Minibinder variants against tRNA (guanine-N(7)-)-methyltransferase

The target was tRNA (guanine-N(7)-)-methyltransferase from Pseudomonadota.

Target sequence: MHHRTIKSFVLRGGRITPRQQQGLDKWFEFYQLPRQALWDFDDLFERQSDTVVEIGFGMGNSLLTMAKKNPDINYVGIEVHRAGIGSLAADLYDEQLTNVKLVAQDAVDVFKNNIAEVSLSGVQIFFPDPWPKKKHHKRRLIQPEFVHLLVQKIRSGGFIHCATDWQDYAEFMLETLSAEPLLMNRQKDGGYTPKPESRPSTKFETRGQRLGHGVWDLVFVRK

Starting binder: DEERRRTTIHAARQSIRRIAFDAVGLSPAAVDREHGAEVRINNGELFYRAKIGDRAAAARLREGLERLRRLLARFGIPLHYRVEE

Computed backbone of the complex, before any changes:
């Protein structure tokens, strides 16, 4: 859809904060990627470097932390929730970061239409919606077809990093990623990995508070 | 402050390139080459020109540039643009 603004206010009984609104109205303009055509990241970032995409960056804390730590890496954040987009855009302006671009579009459409084959160094998908009811499992982002689409866009040696706090989904992710012929599990035993340093700890992980089923990280490498 | 202003001007230059990309449907480098598009920065002001024969694309480009010009004015950063058909 060409105009996203009219539906982006639908928050269940809540409001976008003034800072988030300012981020949407002012700062997002400076960080967005084009809506059309295949992207050439070297051209769009005006430098040659690795590019990592985070799908569903939420409020942007993870992406912001990584971009600050790794100024030589280009980051692209994909999100459709206005509060998160506004928050991260404001943070990027406050921190004066220039290695992050934002995309307010559906991730599947972006990967189909905008991301060139073999153009990414990595993809990160942290805490995607688990859709806990079985009748909704086909809404889950991680599916065989989407994983196959992702691997087309990632260079040899690049990575896919997923994290979830929902055990049923972690098992499905492991199965799905393991079944993709172009991926190899970085963990030698074919299982989950200890939290990589690249992923900042959540509040629950930092405080030792249990999430019921823990947190599962999976890292696969593109062959 | 001066560093923040420089960063904002750099981001604005990138926004102009994105607006042209979206209006014309070509990569920024291709728009530069095929339509004579140019962004210049002089004394803290932004200048943009392009020649776009397609009337609809020129209109889309002008619309995007005007929206950006109004935004930049709130930062005290002038954007001067000319889109010729």
């Amino acid at each position: 859809m060409h105009h996203r603004t009219i539906k982006s206010f639908v928050l269940r009984g809540g409001r976008i904060t003034p800072r988030q609104q300012q981020g949407l109205d002012k700062w997002f303009e400076f960080y967005q990627l084009p809506r059309q055509a295949l992207w050439d990241f070297d051209d769009l970032f005006e430098r040659q470097s690795d590019t990592v995409v985070e799908i569903g960056f939420g409020m942007g804390n993870s992406l912001l932390t990584m971009a600050k730590k790794n100024p030589d890496i280009n980051y692209v954040g994909i999100e459709v929730h206005r509060a998160g987009i506004g928050s991260l855009a404001a943070d990027l302006y406050d921190e004066q970061l220039t290695n992050v671009k934002l995309v307010a579009q559906d991730a599947v459409d972006v990967f189909k239409n905008n991301i060139a084959e073999v153009s990414l160094s990595g993809v990160q998908i942290f805490f995607p919606d688990p859709w806990p009811k079985k009748k909704h499992h086909k809404r889950r982002l991680i599916q065989p077809e989407f994983v196959h689409l992702l691997v087309q866009k990632i260079r040899s040696g690049g990575f896919i990093h997923c994290a979830t706090d929902w055990q049923d989904y972690a098992e499905f992710m492991l199965e799905t990623l393991s079944a993709e012929p172009l991926l190899m599990n970085r963990q030698k035993d074919g299982g989950y990995t200890p939290k990589p340093e690249s992923r900042p700890s959540t509040k629950f992980e930092t405080r030792g508070q249990r999430l019921g089923h823990g947190v599962w990280d999976l890292v696969f490498v593109r062959k | 402050d001066e560093e923040r202003r420089r960063t904002t001007i750099h981001a604005a230059r990138q926004s102009i390139r994105r607006i042209a990309f979206d209006a014309v449907g070509l990569s920024p480098a291709a728009v530069d080459r095929e339509h004579g598009a140019e962004v210049r920065i002089n004394n803290g002001e932004l200048f943009y020109r392009a020649k776009i024969g397609d009337r609809a694309a020129a209109a889309r480009l002008r619309e995007g540039l005007e929206r950006l010009r109004r935004l930049l004015a709130r930062f005290g950063i002038p954007l001067h643009y000319r889109v010729e058909e």

Nothing was measured at the bench, so every structure and binding outcome here is a computed prediction.

Step 1. Predicted affinity after Asp22Glu and Phe75Leu turned out far higher than for the starting binder. On helix 1, Glu22 kept the aspartate's contacts with target Pro34 and Arg35, adding packing and a backbone hydrogen bond to Gln36. On helix 3, Leu75 still covered target Trp27 and Phe30 but left Lys26. Glutamate's longer reach may have helped, though neither mutation was tested alone. Both were kept in the reference, meaning the best design so far.

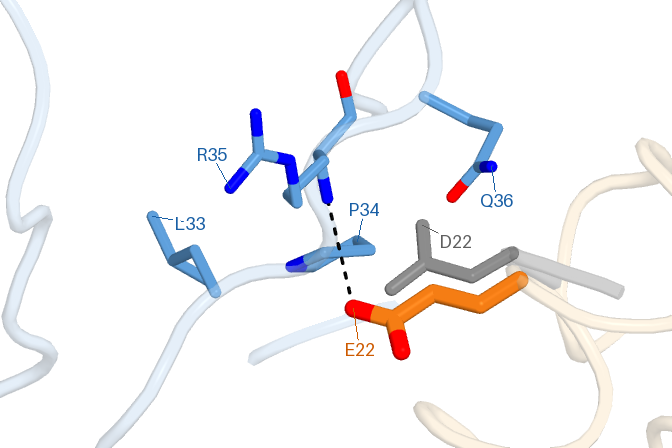
Asp22Glu beside target Pro34, Arg35 and Gln36, with the old side chain gray, the new one orange and target residues blue. Here and below, any dashes link polar atoms that lie close in one sampled model; the description keeps to bonds found in a majority of the models.

Step 2. The Arg18Asn variant was expected to bind far less tightly than the reference. From helix 1, arginine had formed a salt bridge with target Glu29, hydrogen-bonded to Glu29 and Gln32, and lain along the loop from Gln32 to Pro34. Asparagine retained only a bond to the Gln32 backbone and contact with Pro34, probably for lack of length and charge.

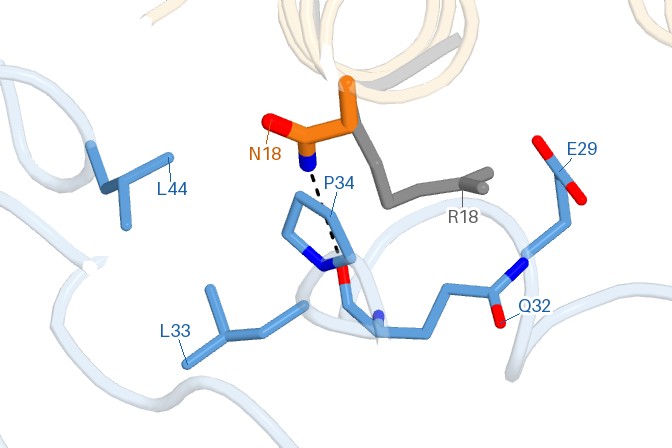
Arg18Asn with target Glu29, Gln32, Leu33 and Pro34.

Step 3. Put simply, Arg13Phe with Leu75Phe made the modelled binder stick far less tightly. Arg13 on helix 1 had paired with target Glu46, a salt bridge phenylalanine cannot make. The variant could not be placed reliably, so its contacts were unknown, and either mutation could have been responsible.

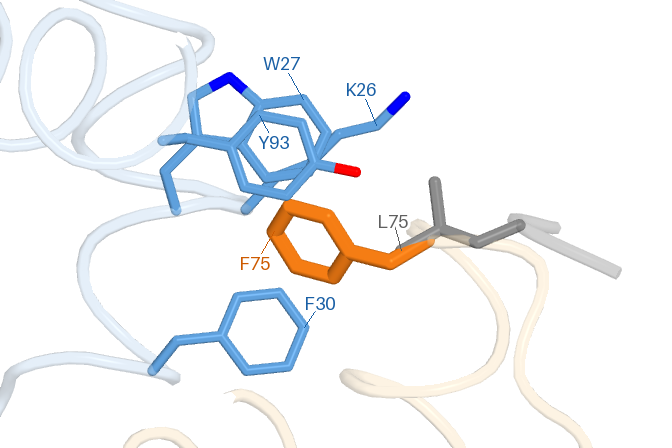
Leu75Phe overlaid on the reference pose, near target Lys26, Trp27 and Phe30.

Step 4. Computed affinity following Ala12Met came out far lower. This helix 1 alanine had only grazed target Phe30, and the variant had no dependable binding pose. There may have been too little room for a long side chain.

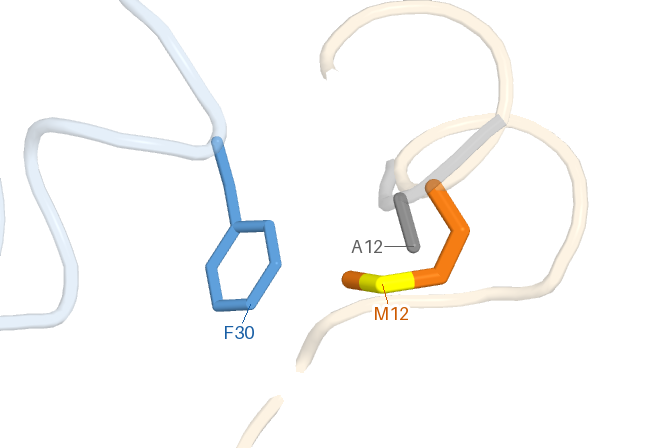
Ala12Met overlaid on the reference pose, beside target Phe30.

Step 5. The Arg18His variant was predicted to bind far more weakly than the reference. Its position on the target was uncertain, but histidine, shorter and mostly neutral, seemed a poor substitute for arginine's salt bridge to target Glu29 and its reach along the adjoining loop.

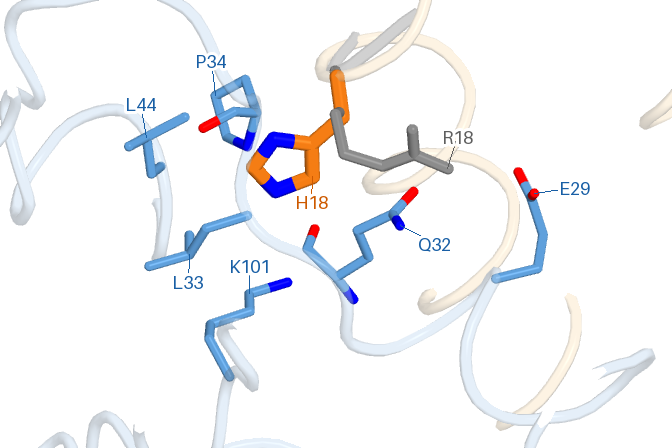
Arg18His superimposed on the reference pose, with target Glu29, Gln32 and Pro34.

Step 6. In short, Arg17Lys with Leu71Met greatly loosened predicted binding. On helix 1, Arg17 had engaged target Asp43 and Glu46, whereas lysine kept only the Glu46 salt bridge. Binder Arg18 and Glu22 also lost hydrogen bonds. On helix 3, Met71 touched target Lys26, Glu29 and Phe30 as leucine had. That suggested arginine's branched head group was missed, although the mutations were not separated.

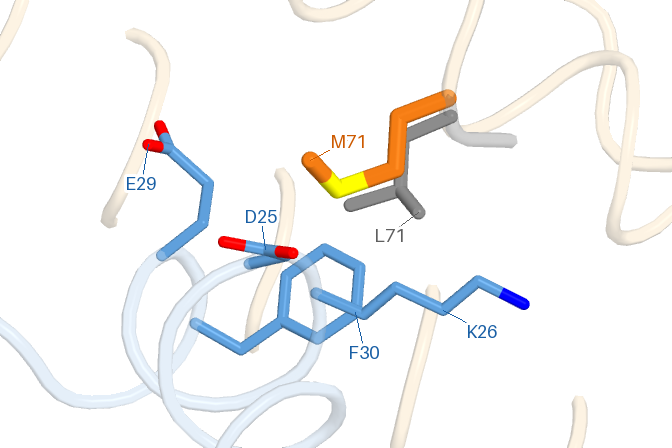
Leu71Met against target Lys26, Glu29 and Phe30.

Step 7. Modelled affinity after Thr8Leu turned out far lower. The helix 1 threonine had rested against target Phe30, and no trustworthy pose emerged with leucine. An aromatic neighbour would ordinarily suit leucine, so the contacts left this unexplained.

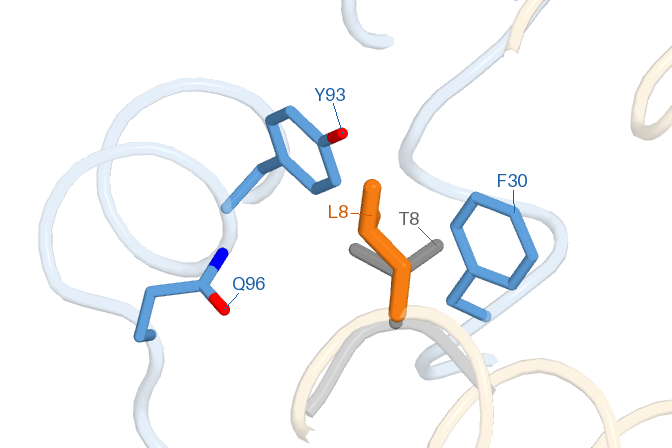
Thr8Leu overlaid on the reference pose, near target Phe30, Tyr93 and Gln96.

Step 8. The Glu22Tyr variant was expected to hold the target far less tightly than the reference. Glutamate had fitted against target Pro34 and Gln36 and hydrogen-bonded to the Arg35 backbone. A bulky ring may have suited that stretch poorly, but the variant's placement was too uncertain to tell.

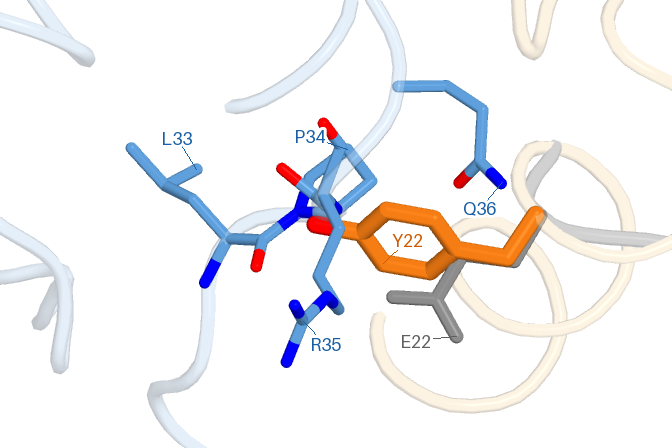
Glu22Tyr superimposed on the reference pose, beside target Pro34, Arg35 and Gln36.

Step 9. Put plainly, Ala29Leu made the binder stick far less well in the prediction. Ala29 on helix 2 had hydrogen-bonded through its backbone to target Asp43. No reliable pose was obtained with leucine, whose bulk perhaps obstructed that close approach.

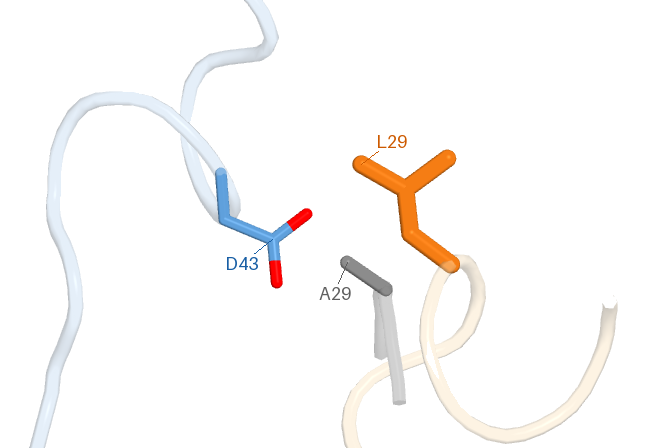
Ala29Leu overlaid on the reference pose, next to target Asp43.

Step 10. Predicted affinity following Pro28Arg was lower. The helix 2 proline had nestled against target Asp43 and Leu44. Arginine gained a salt bridge to Asp43 but gave up Leu44, while binder Arg4, Gln14 and Arg18 each lost a hydrogen bond. The new charge pair apparently did not repay those losses.

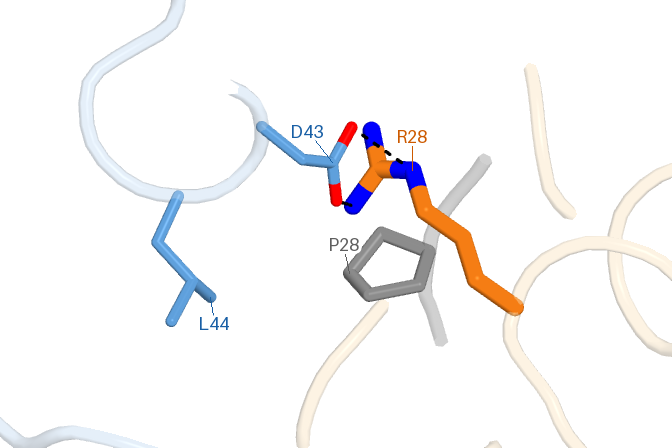
Pro28Arg with target Asp43 and Leu44.

Step 11. The Ala11Leu variant was predicted to bind far more tightly than the reference. From helix 1, alanine had reached only target Phe30, while leucine also met Tyr31 and Thr98. Binder Thr8 gained a hydrogen bond to target Tyr93 too. The larger hydrophobic side chain probably filled spare space beside the aromatic rings, and this variant became the reference.

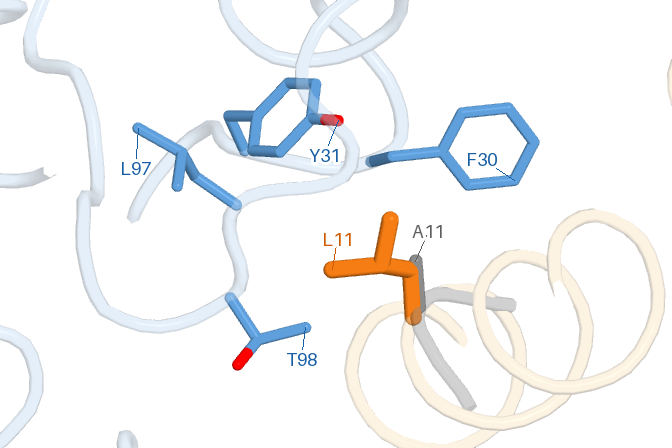
Ala11Leu among target Phe30, Tyr31, Leu97 and Thr98.

Step 12. Simply put, Ala12Leu with Glu22Val left modelled binding far weaker. Ala12 had brushed target Phe30, and Glu22 had contacted Pro34 and the Arg35 backbone, but the new contacts could not be established. Crowding at position 12 and loss of glutamate's reach were both plausible causes, given steps 4 and 8.

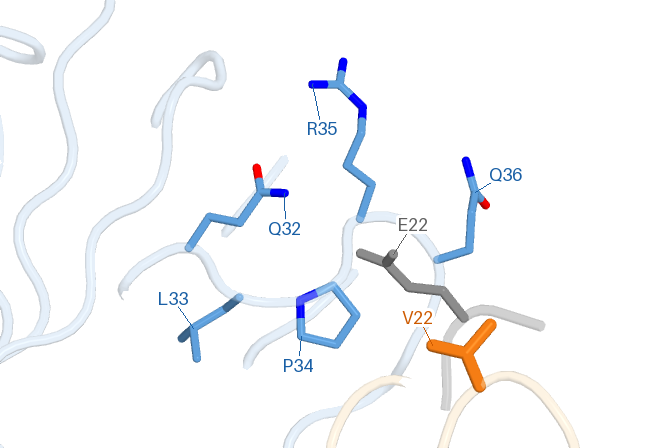
Glu22Val near target Pro34, Arg35 and Gln36.

Step 13. Computed affinity after Glu22Tyr, now on the reference carrying Leu11, came out lower. Tyrosine made no lasting target contact, giving up glutamate's hold on Pro34 and the Arg35 backbone, and binder Arg18 lost a hydrogen bond to target Gln32. The penalty was milder than in step 8 but pointed the same way.

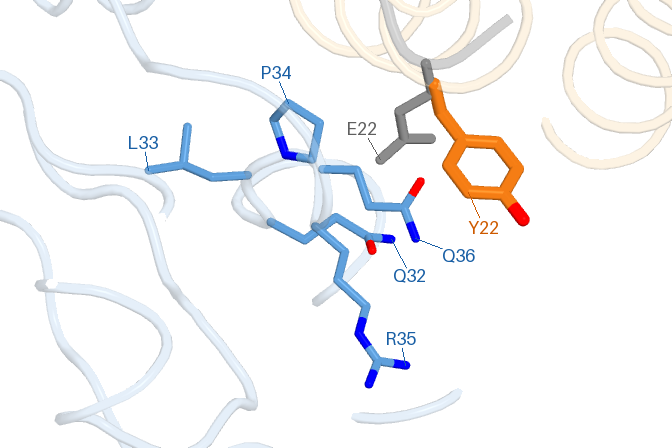
Glu22Tyr alongside target Gln32, Pro34 and Arg35.

Step 14. The variant with Arg17His and Arg18Thr was expected to bind far less tightly than the reference. The arginines' salt bridges to target Asp43, Glu46 and Glu29 all disappeared. His17 managed a hydrogen bond to Glu46, and Thr18 still lay along the target loop from Gln32 to Pro34. Lost charge pairing was a likely cause, though each mutation's share was unknown.

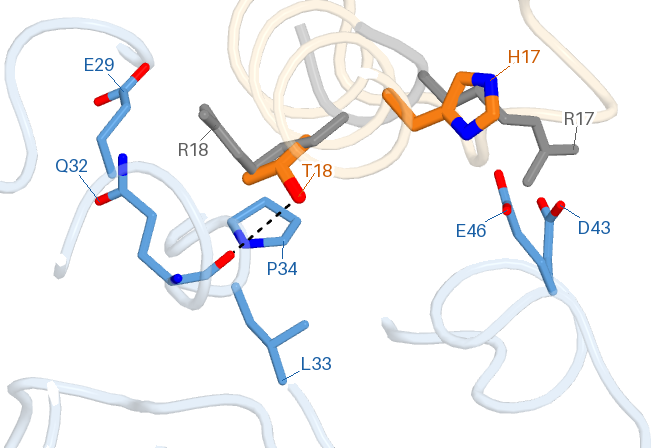
Arg17His and Arg18Thr with target Glu29, Gln32, Asp43 and Glu46.

Step 15. In plain terms, Phe21Ala made the modelled binder stick more tightly. On helix 1, phenylalanine had touched target Pro34, Ala37 and Leu44, while alanine kept only Pro34. Binder Arg18 also lost its hydrogen bonds to target Gln32, and binder Pro28 its contact with target Asp43. These losses did not explain the gain. The mutation was carried forward.

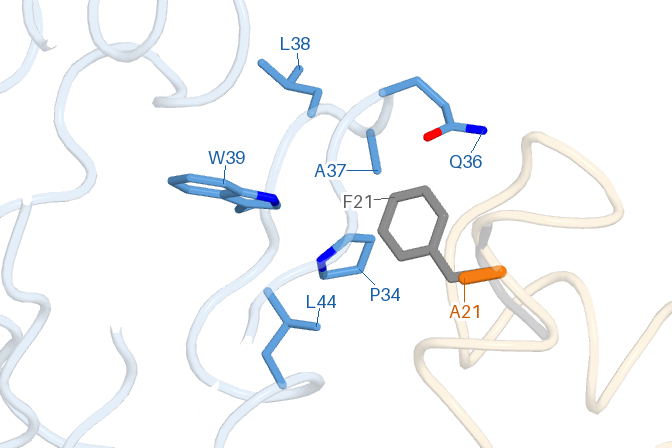
Phe21Ala near target Pro34, Ala37 and Leu44.

The best design overall combined Ala11Leu, Phe21Ala, Asp22Glu and Phe75Leu. It had a confidently modelled interface and was predicted to bind far better than the start.

Final binder: DEERRRTTIHLARQSIRRIAAEAVGLSPAAVDREHGAEVRINNGELFYRAKIGDRAAAARLREGLERLRRLLARLGIPLHYRVEE

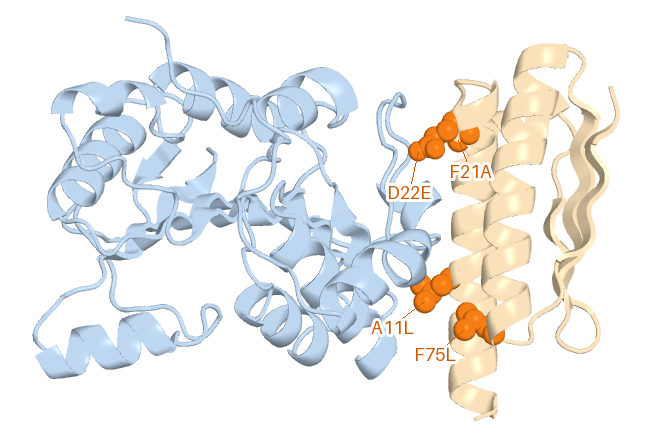
The whole final complex, with the target pale blue, the binder pale orange and side chains that differ from the start as orange spheres.

The predictions favored a binder that covered the hydrophobic patch around target Phe30 and paired with the acidic residues nearby. At the patch, binder Leu11 had the clearest support. Leu71, Leu72 and Leu75 covered it from helix 3, although their separate contributions were not isolated. For the acidic residues, long, positively charged side chains were preferred: binder Arg18 facing target Glu29 and, on evidence from paired mutations only, Arg17 facing Asp43 and Glu46, and Arg13 facing Glu46.

Beside target Pro34, the predictions favored a small alanine at binder position 21 and glutamate at 22. Near target Asp43 and Leu44, they preferred binder Pro28 and Ala29. They argued against replacing those arginines, putting tyrosine at 22 or arginine at 28, and adding hydrophobic bulk at 8, 12 or 29.